# Mutating a minibinder against the ATP synthase epsilon chain

The target is the ATP synthase epsilon chain from Candidatus Levybacteria.

Target sequence: MKLNLKVVTPVKMILSDEIDELTLPTTSGEISVLPNHIDLLTKVSPGEMVIKKGGKIENFAITGGFLEISNNNATLLADYVIRATDIEVAKAKEAKERAEKKLSEKQGNKDFVVAQAELRKALLELKVANRRRVTS

Starting binder sequence: ESVEEIMIRIFKKAKKEPIEFQIDAGKFGKKNGLTPHLERYLKHIEEIDPELAEKVKKILENQ

In silico complex, binder last:
Amino acid sequence: MKLNLKVVTPVKMILSDEIDELTLPTTSGEISVLPNHIDLLTKVSPGEMVIKKGGKIENFAITGGFLEISNNNATLLADYVIRATDIEVAKAKEAKERAEKKLSEKQGNKDFVVAQAELRKALLELKVANRRRVTS
Amino acid sequence: ESVEEIMIRIFKKAKKEPIEFQIDAGKFGKKNGLTPHLERYLKHIEEIDPELAEKVKKILENQ
């Protein structure tokens, strides 16, 4: 039995596939979704998403969004998602350094919040990319 | 089904959720430049609960 998964951002569809298991962080904790899961609408927290299909594991970094489950269809609407193997470590490191510089400068509250989000995204990407390199 | 149809469906379902979830959906829309979808989302809330809609609008304006 397979779960139908769609992963989309506001710009495009990232993935549409039949999978065995989806694991991702939510505001209520990490959840694992198997085929025929009950209906659910939940907010996704920043973190690592794991997809299992046929004994293979794929890892993604996600920065948030919403997960909808209905009739054996899981739909993730994410604001940012990237496959671990596609993360460009040099760019993620540059993004980290830019965010750290912005945070060290005195700025308005909105600019500070944006810089914090940028830092968290960069740190997440570096973590996910490093885990992939160590374990593969 | 298109990305736009998926977003509309999720935003419609979100309006049945607690206010914190509804605020998060609005923030997602604003963060990603989804003004037409956000306007439709707020209009749907206003039809159900005008006081809630105004509260959500104020929170989103202060971001």

All structures and outcomes here are computed rather than measured, with each effect judged by comparing predicted interfaces.

## Step 1: H to L at position 37

What does H to L at position 37, in the binder's third helix, do?

Result: The mutant outperforms the starting design in silico and becomes the parent, the design that further mutations build on. Neither side chain steadily touches the target. Binder K31 gains packing against target D79, but the contacts do not show how position 37 causes this.

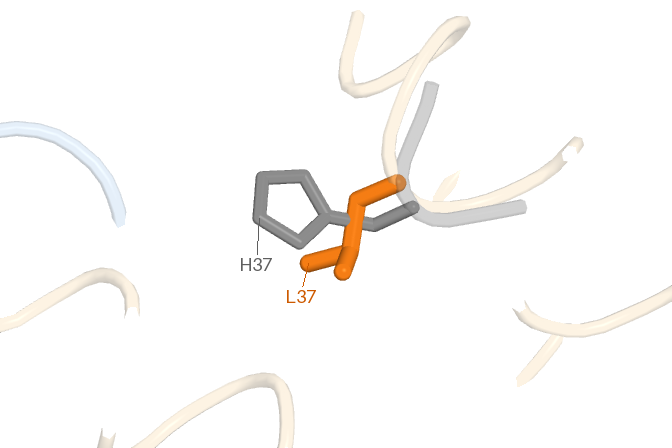
H to L at position 37, with the old side chain gray and the new one orange; target residues, blue in close-ups, are too distant to appear. In every panel, a dashed line is a polar contact in that particular model; the text follows the consensus of the predictions, so the two can differ.

## Step 2: P to I at position 36

How does P to I at position 36, next door in the third helix, fare?

Result: It comes out far behind in the prediction and is dropped. Binder P36 has no stable target contact, yet the mutant cannot be placed reliably on the target. Proline may help shape the start of this helix, though the contacts offer no explanation.

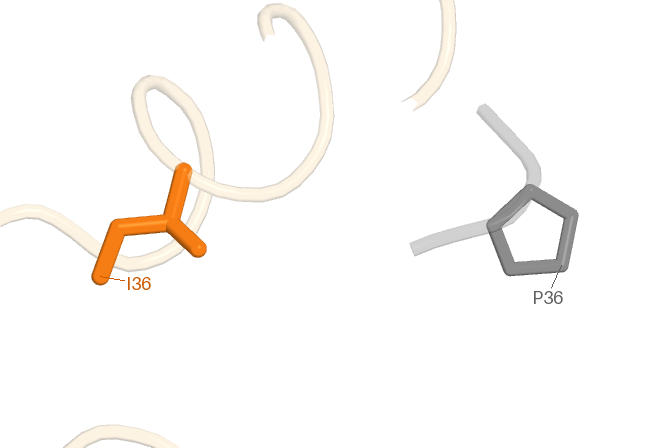
P to I at position 36, overlaid on the parent's pose, with no target residue nearby.

## Step 3: G to L at position 26

What follows from G to L at position 26, in the binder's second helix?

Result: This design outperforms the parent in silico by a wide margin and replaces it. Neither residue makes lasting contact with the target, so the benefit is probably indirect. Leucine favors helices more than glycine does and may steady this one.

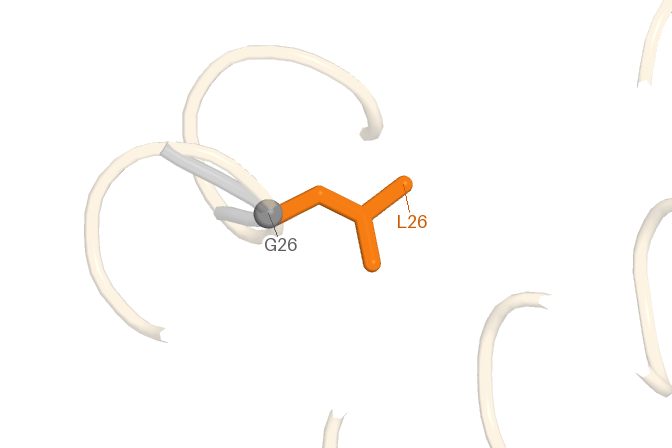
G to L at position 26, with no target residue in range.

## Step 4: I to R at position 6

How does the binder's first helix respond to I to R at position 6?

Result: The mutant underperforms in silico, so I6 stays. Isoleucine rests against target V8 and T75. Arginine hydrogen-bonds to T75, but leaves V8 and brings its positive charge beside target K6. Repulsion and lost hydrophobic packing likely outweigh the new bond.

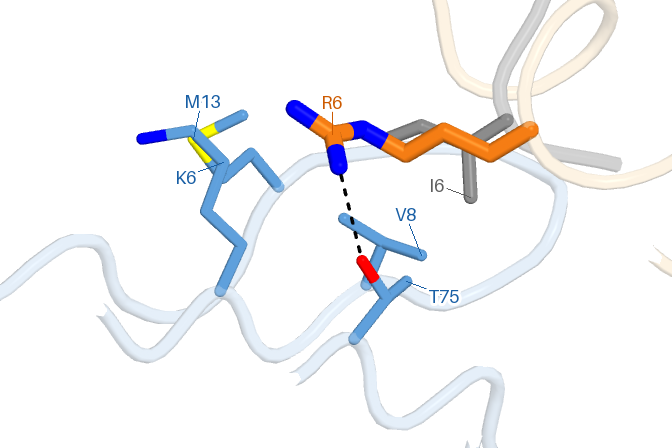
I to R at position 6, with target K6, V8, M13 and T75.

## Step 5: D to S at position 24 and F to T at position 28

What happens when the second helix takes both D to S at position 24 and F to T at position 28?

Result: The pair falls far behind in the prediction and is discarded. In the parent, binder D24 forms a salt bridge with target K43 and touches F66, while binder F28 lies across target P10, G65, F66, L77, A78 and D79. The mutant has no dependable placement. Losing the broad aromatic contact is a plausible cause, but the two effects are not separated.

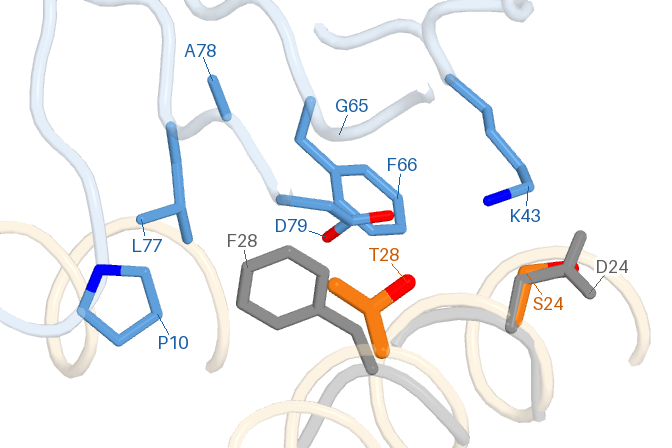
D to S at position 24 and F to T at position 28, with target residues including P10, K43, F66 and L77.

## Step 6: L to F at position 34

What is the effect of L to F at position 34, in a binder loop?

Result: It underperforms the parent in silico and is not kept. Leucine only grazes target P10, and phenylalanine makes no consistent contact, so the added bulk appears to supply no packing.

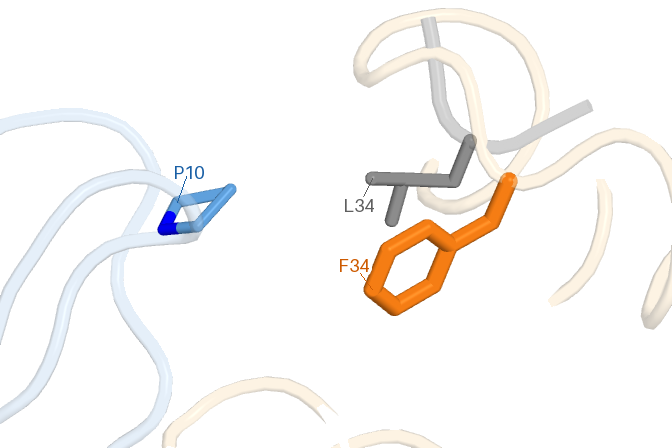
L to F at position 34, with target P10.

## Step 7: L to I at position 34

How does L to I at position 34 compare with the parent?

Result: Isoleucine also comes out behind in the prediction, and L34 remains. The light touch on target P10 again disappears. Since leucine and isoleucine are equal in size, shape may matter in this loop, although so faint a contact is thin evidence.

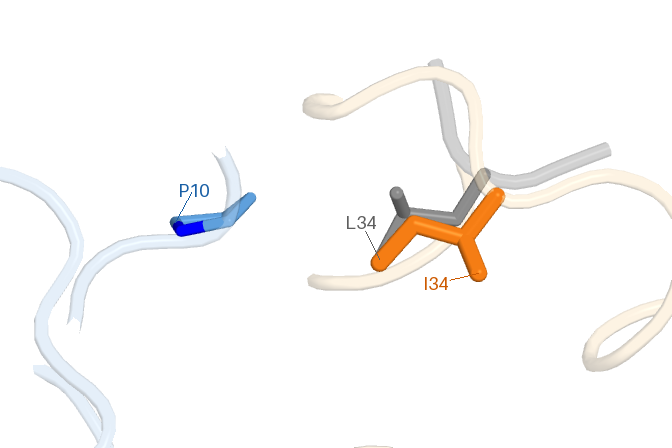
L to I at position 34, with target P10.

## Step 8: G to L at position 29 and Y to L at position 41

What comes of combining G to L at position 29, in the binder's second helix, with Y to L at position 41, in its third?

Result: Together they come out ahead in the prediction, and both enter the parent. Neither position holds a target contact before or after. Elsewhere, binder F11 now meets target F66 and L77, and binder L34 settles against target P10. The helices may have repacked, though neither mutation can be credited alone.

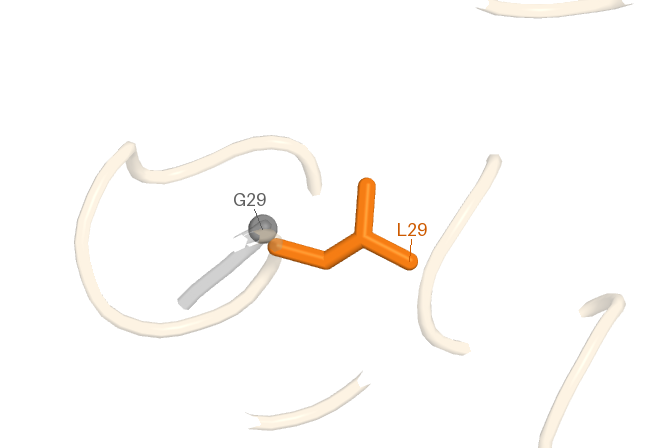
G to L at position 29, with no target residue close enough to show.

## Step 9: K to E at position 13

What does reversing a charge in the first helix, K to E at position 13, do?

Result: The mutant is about level in silico, and the parent stands. Binder K13 lies against target E68 and forms a salt bridge with it, whereas glutamate puts a like charge nearby. This bridge seems to contribute little, perhaps because it is exposed to water.

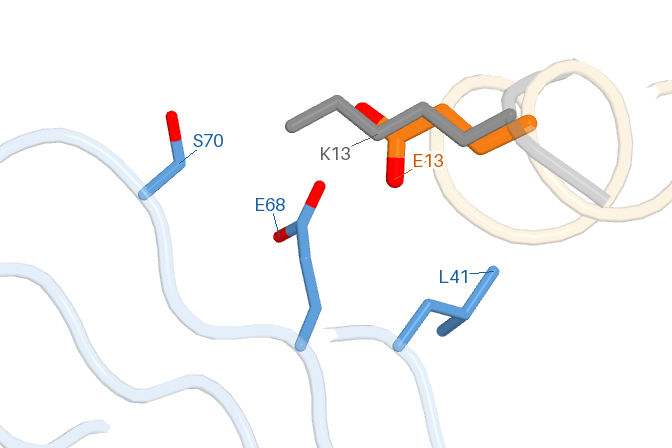
K to E at position 13, with target L41, E68 and S70.

## Step 10: D to G at position 24

How does D to G at position 24, in the second helix, turn out?

Result: The prediction is roughly unchanged, and D24 is retained. Glycine gives up the salt bridge to target K43 and only brushes K43 and F66, while binder A25 gains contact with target F66. This tolerance points toward binder F28 as the costly loss in step 5, although the substitution and parent differ.

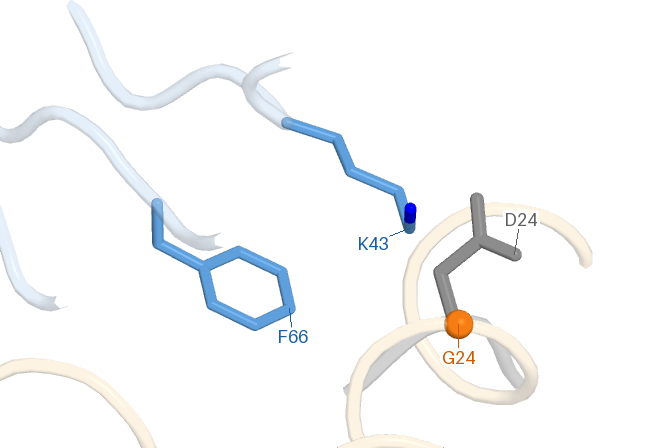
D to G at position 24, with target K43 and F66.

## Step 11: E to M at position 17

What does E to M at position 17, in a binder loop, bring?

Result: It roughly ties with the parent in silico and is not adopted. Glutamate scarcely reaches target L41, whereas methionine nestles against it, and binder D24 picks up target F66. Extra hydrophobic contact here apparently adds little.

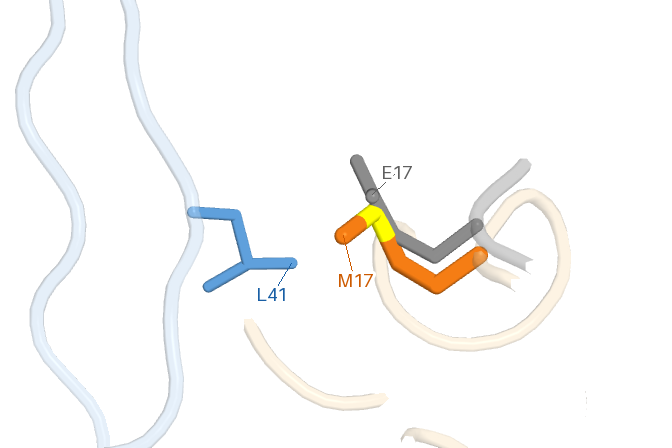
E to M at position 17, with target L41.

## Step 12: V to Q at position 3 and L to I at position 34

How do V to Q at position 3, in the first helix, and L to I at position 34, in the loop, fare together?

Result: They finish about even with the parent in the prediction, and neither is carried forward. Binder V3 touches target V8, P10, K12 and M13. Glutamine keeps V8 and K12, trading the others for packing and a backbone hydrogen bond at target V11. Unlike in step 7, binder I34 holds on to target P10, so its effect may depend on its surroundings, or the mutations may offset each other.

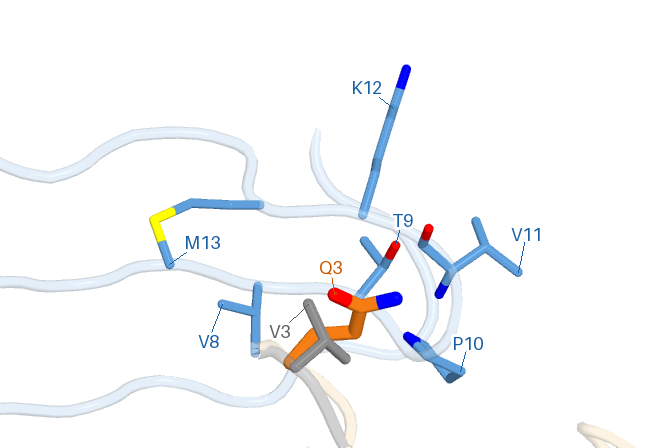
V to Q at position 3, with target V8 through M13.

## Step 13: N to Q at position 32

What happens when N to Q at position 32 lengthens a side chain in the second helix?

Result: Performance in silico is much the same, so the parent keeps N32. Both amides sit against target P10, but glutamine lacks the hydrogen bond to target D79, suggesting that bond is dispensable.

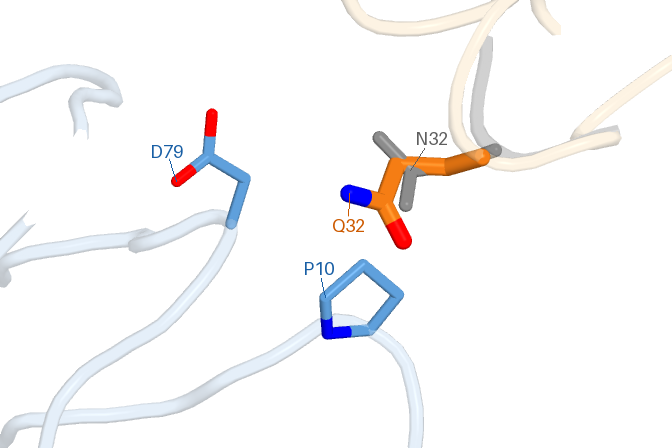
N to Q at position 32, with target P10 and D79.

## Step 14: R to K at position 9

Where does R to K at position 9, in the first helix, leave the design?

Result: It keeps pace with the parent in the prediction without replacing it. Arginine's packing and salt bridge with target E68 dwindle to a glancing contact with lysine. A new bridge between binder E1 and target K6 may compensate, or the original may matter little.

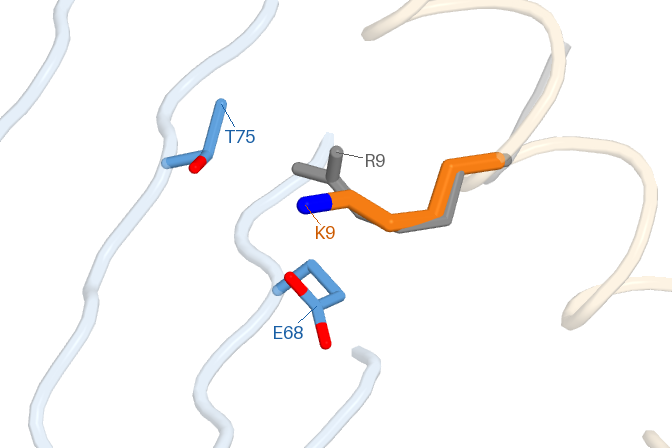
R to K at position 9, with target E68 and T75.

## Step 15: I to W at position 6 and F to H at position 28

What follows from I to W at position 6, in the first helix, plus F to H at position 28, in the second?

Result: The pair heavily underperforms in silico and is set aside. In the parent, binder I6 covers target V8 and T75, and binder F28 covers the patch around target P10, F66 and L77. The mutant's position on the target is uncertain. Tryptophan may be too bulky or histidine too polar, and either or both could be responsible.

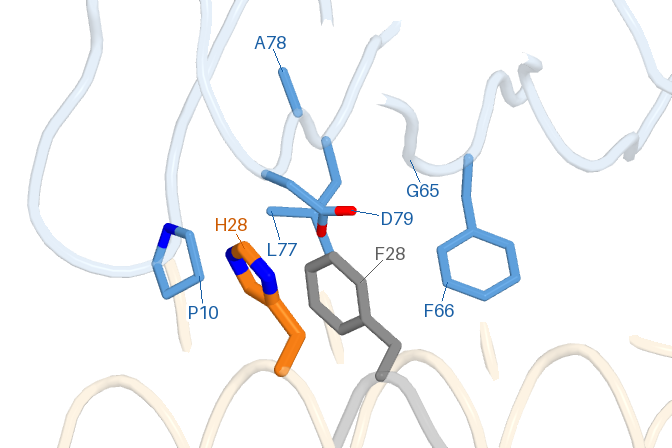
F to H at position 28, with target P10, G65, F66, L77, A78 and D79.

## Step 16: F to N at position 21

How does F to N at position 21, in the second helix, affect the design?

Result: The mutant comes out far behind in the prediction, so F21 stays. Phenylalanine presses against target L41, T42 and F66, while asparagine merely skims F66. Binder F11 also loses target F66 and L77, and binder V3 loses target M13. The ring probably anchors packing well beyond its own site.

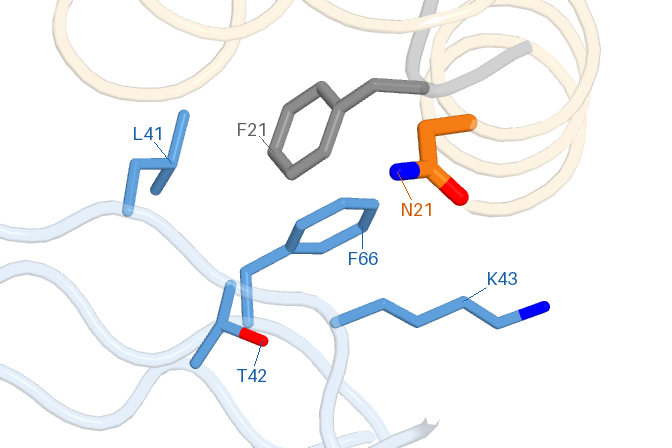
F to N at position 21, with target L41, T42, K43 and F66.

## The final design and what this target wants

The best design comes from step 8 and far outperforms the start in silico. It carries H to L at position 37, G to L at positions 26 and 29, and Y to L at position 41.

Final binder sequence: ESVEEIMIRIFKKAKKEPIEFQIDALKFLKKNGLTPLLERLLKHIEEIDPELAEKVKKILENQ

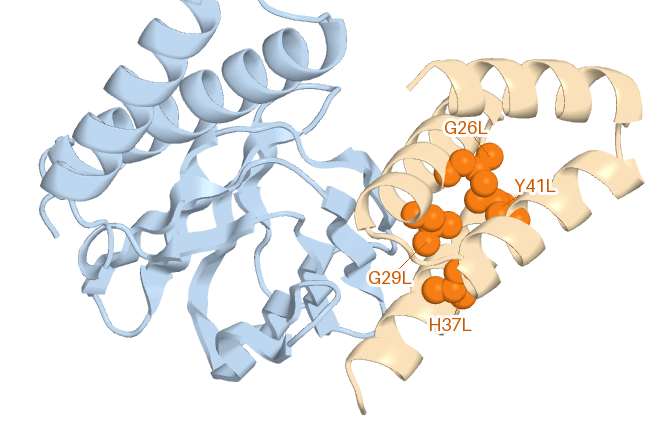
The final complex, with the target pale blue, the binder pale orange and side chains that differ from the start as orange spheres.

The predictions favor hydrophobic cover over the target's strands and neighboring P10. In the confidently modelled final interface, binder F11, F21 and F28 surround target F66, binder M7 and I10 meet target L77, and binder V3 and I6 cover target V8. A large nonpolar ring is best supported at position 21 and probably matters at 28, which changes only in paired mutations. Position 6 favors isoleucine over a positive charge beside target K6, and leucine is the safest choice at 34.

Polar contacts look more flexible. Binder positions 9, 13, 24 and 32 each give up a salt bridge or hydrogen bond with little predicted effect, while the bridge from binder K31 to target D79 is untested.

Every retained mutation places leucine at a position without steady target contact, which suggests that supporting the binder's fold helps. The predictions favor keeping those leucines and binder P36, and avoiding smaller, polar replacements for binder F21 and probably F28.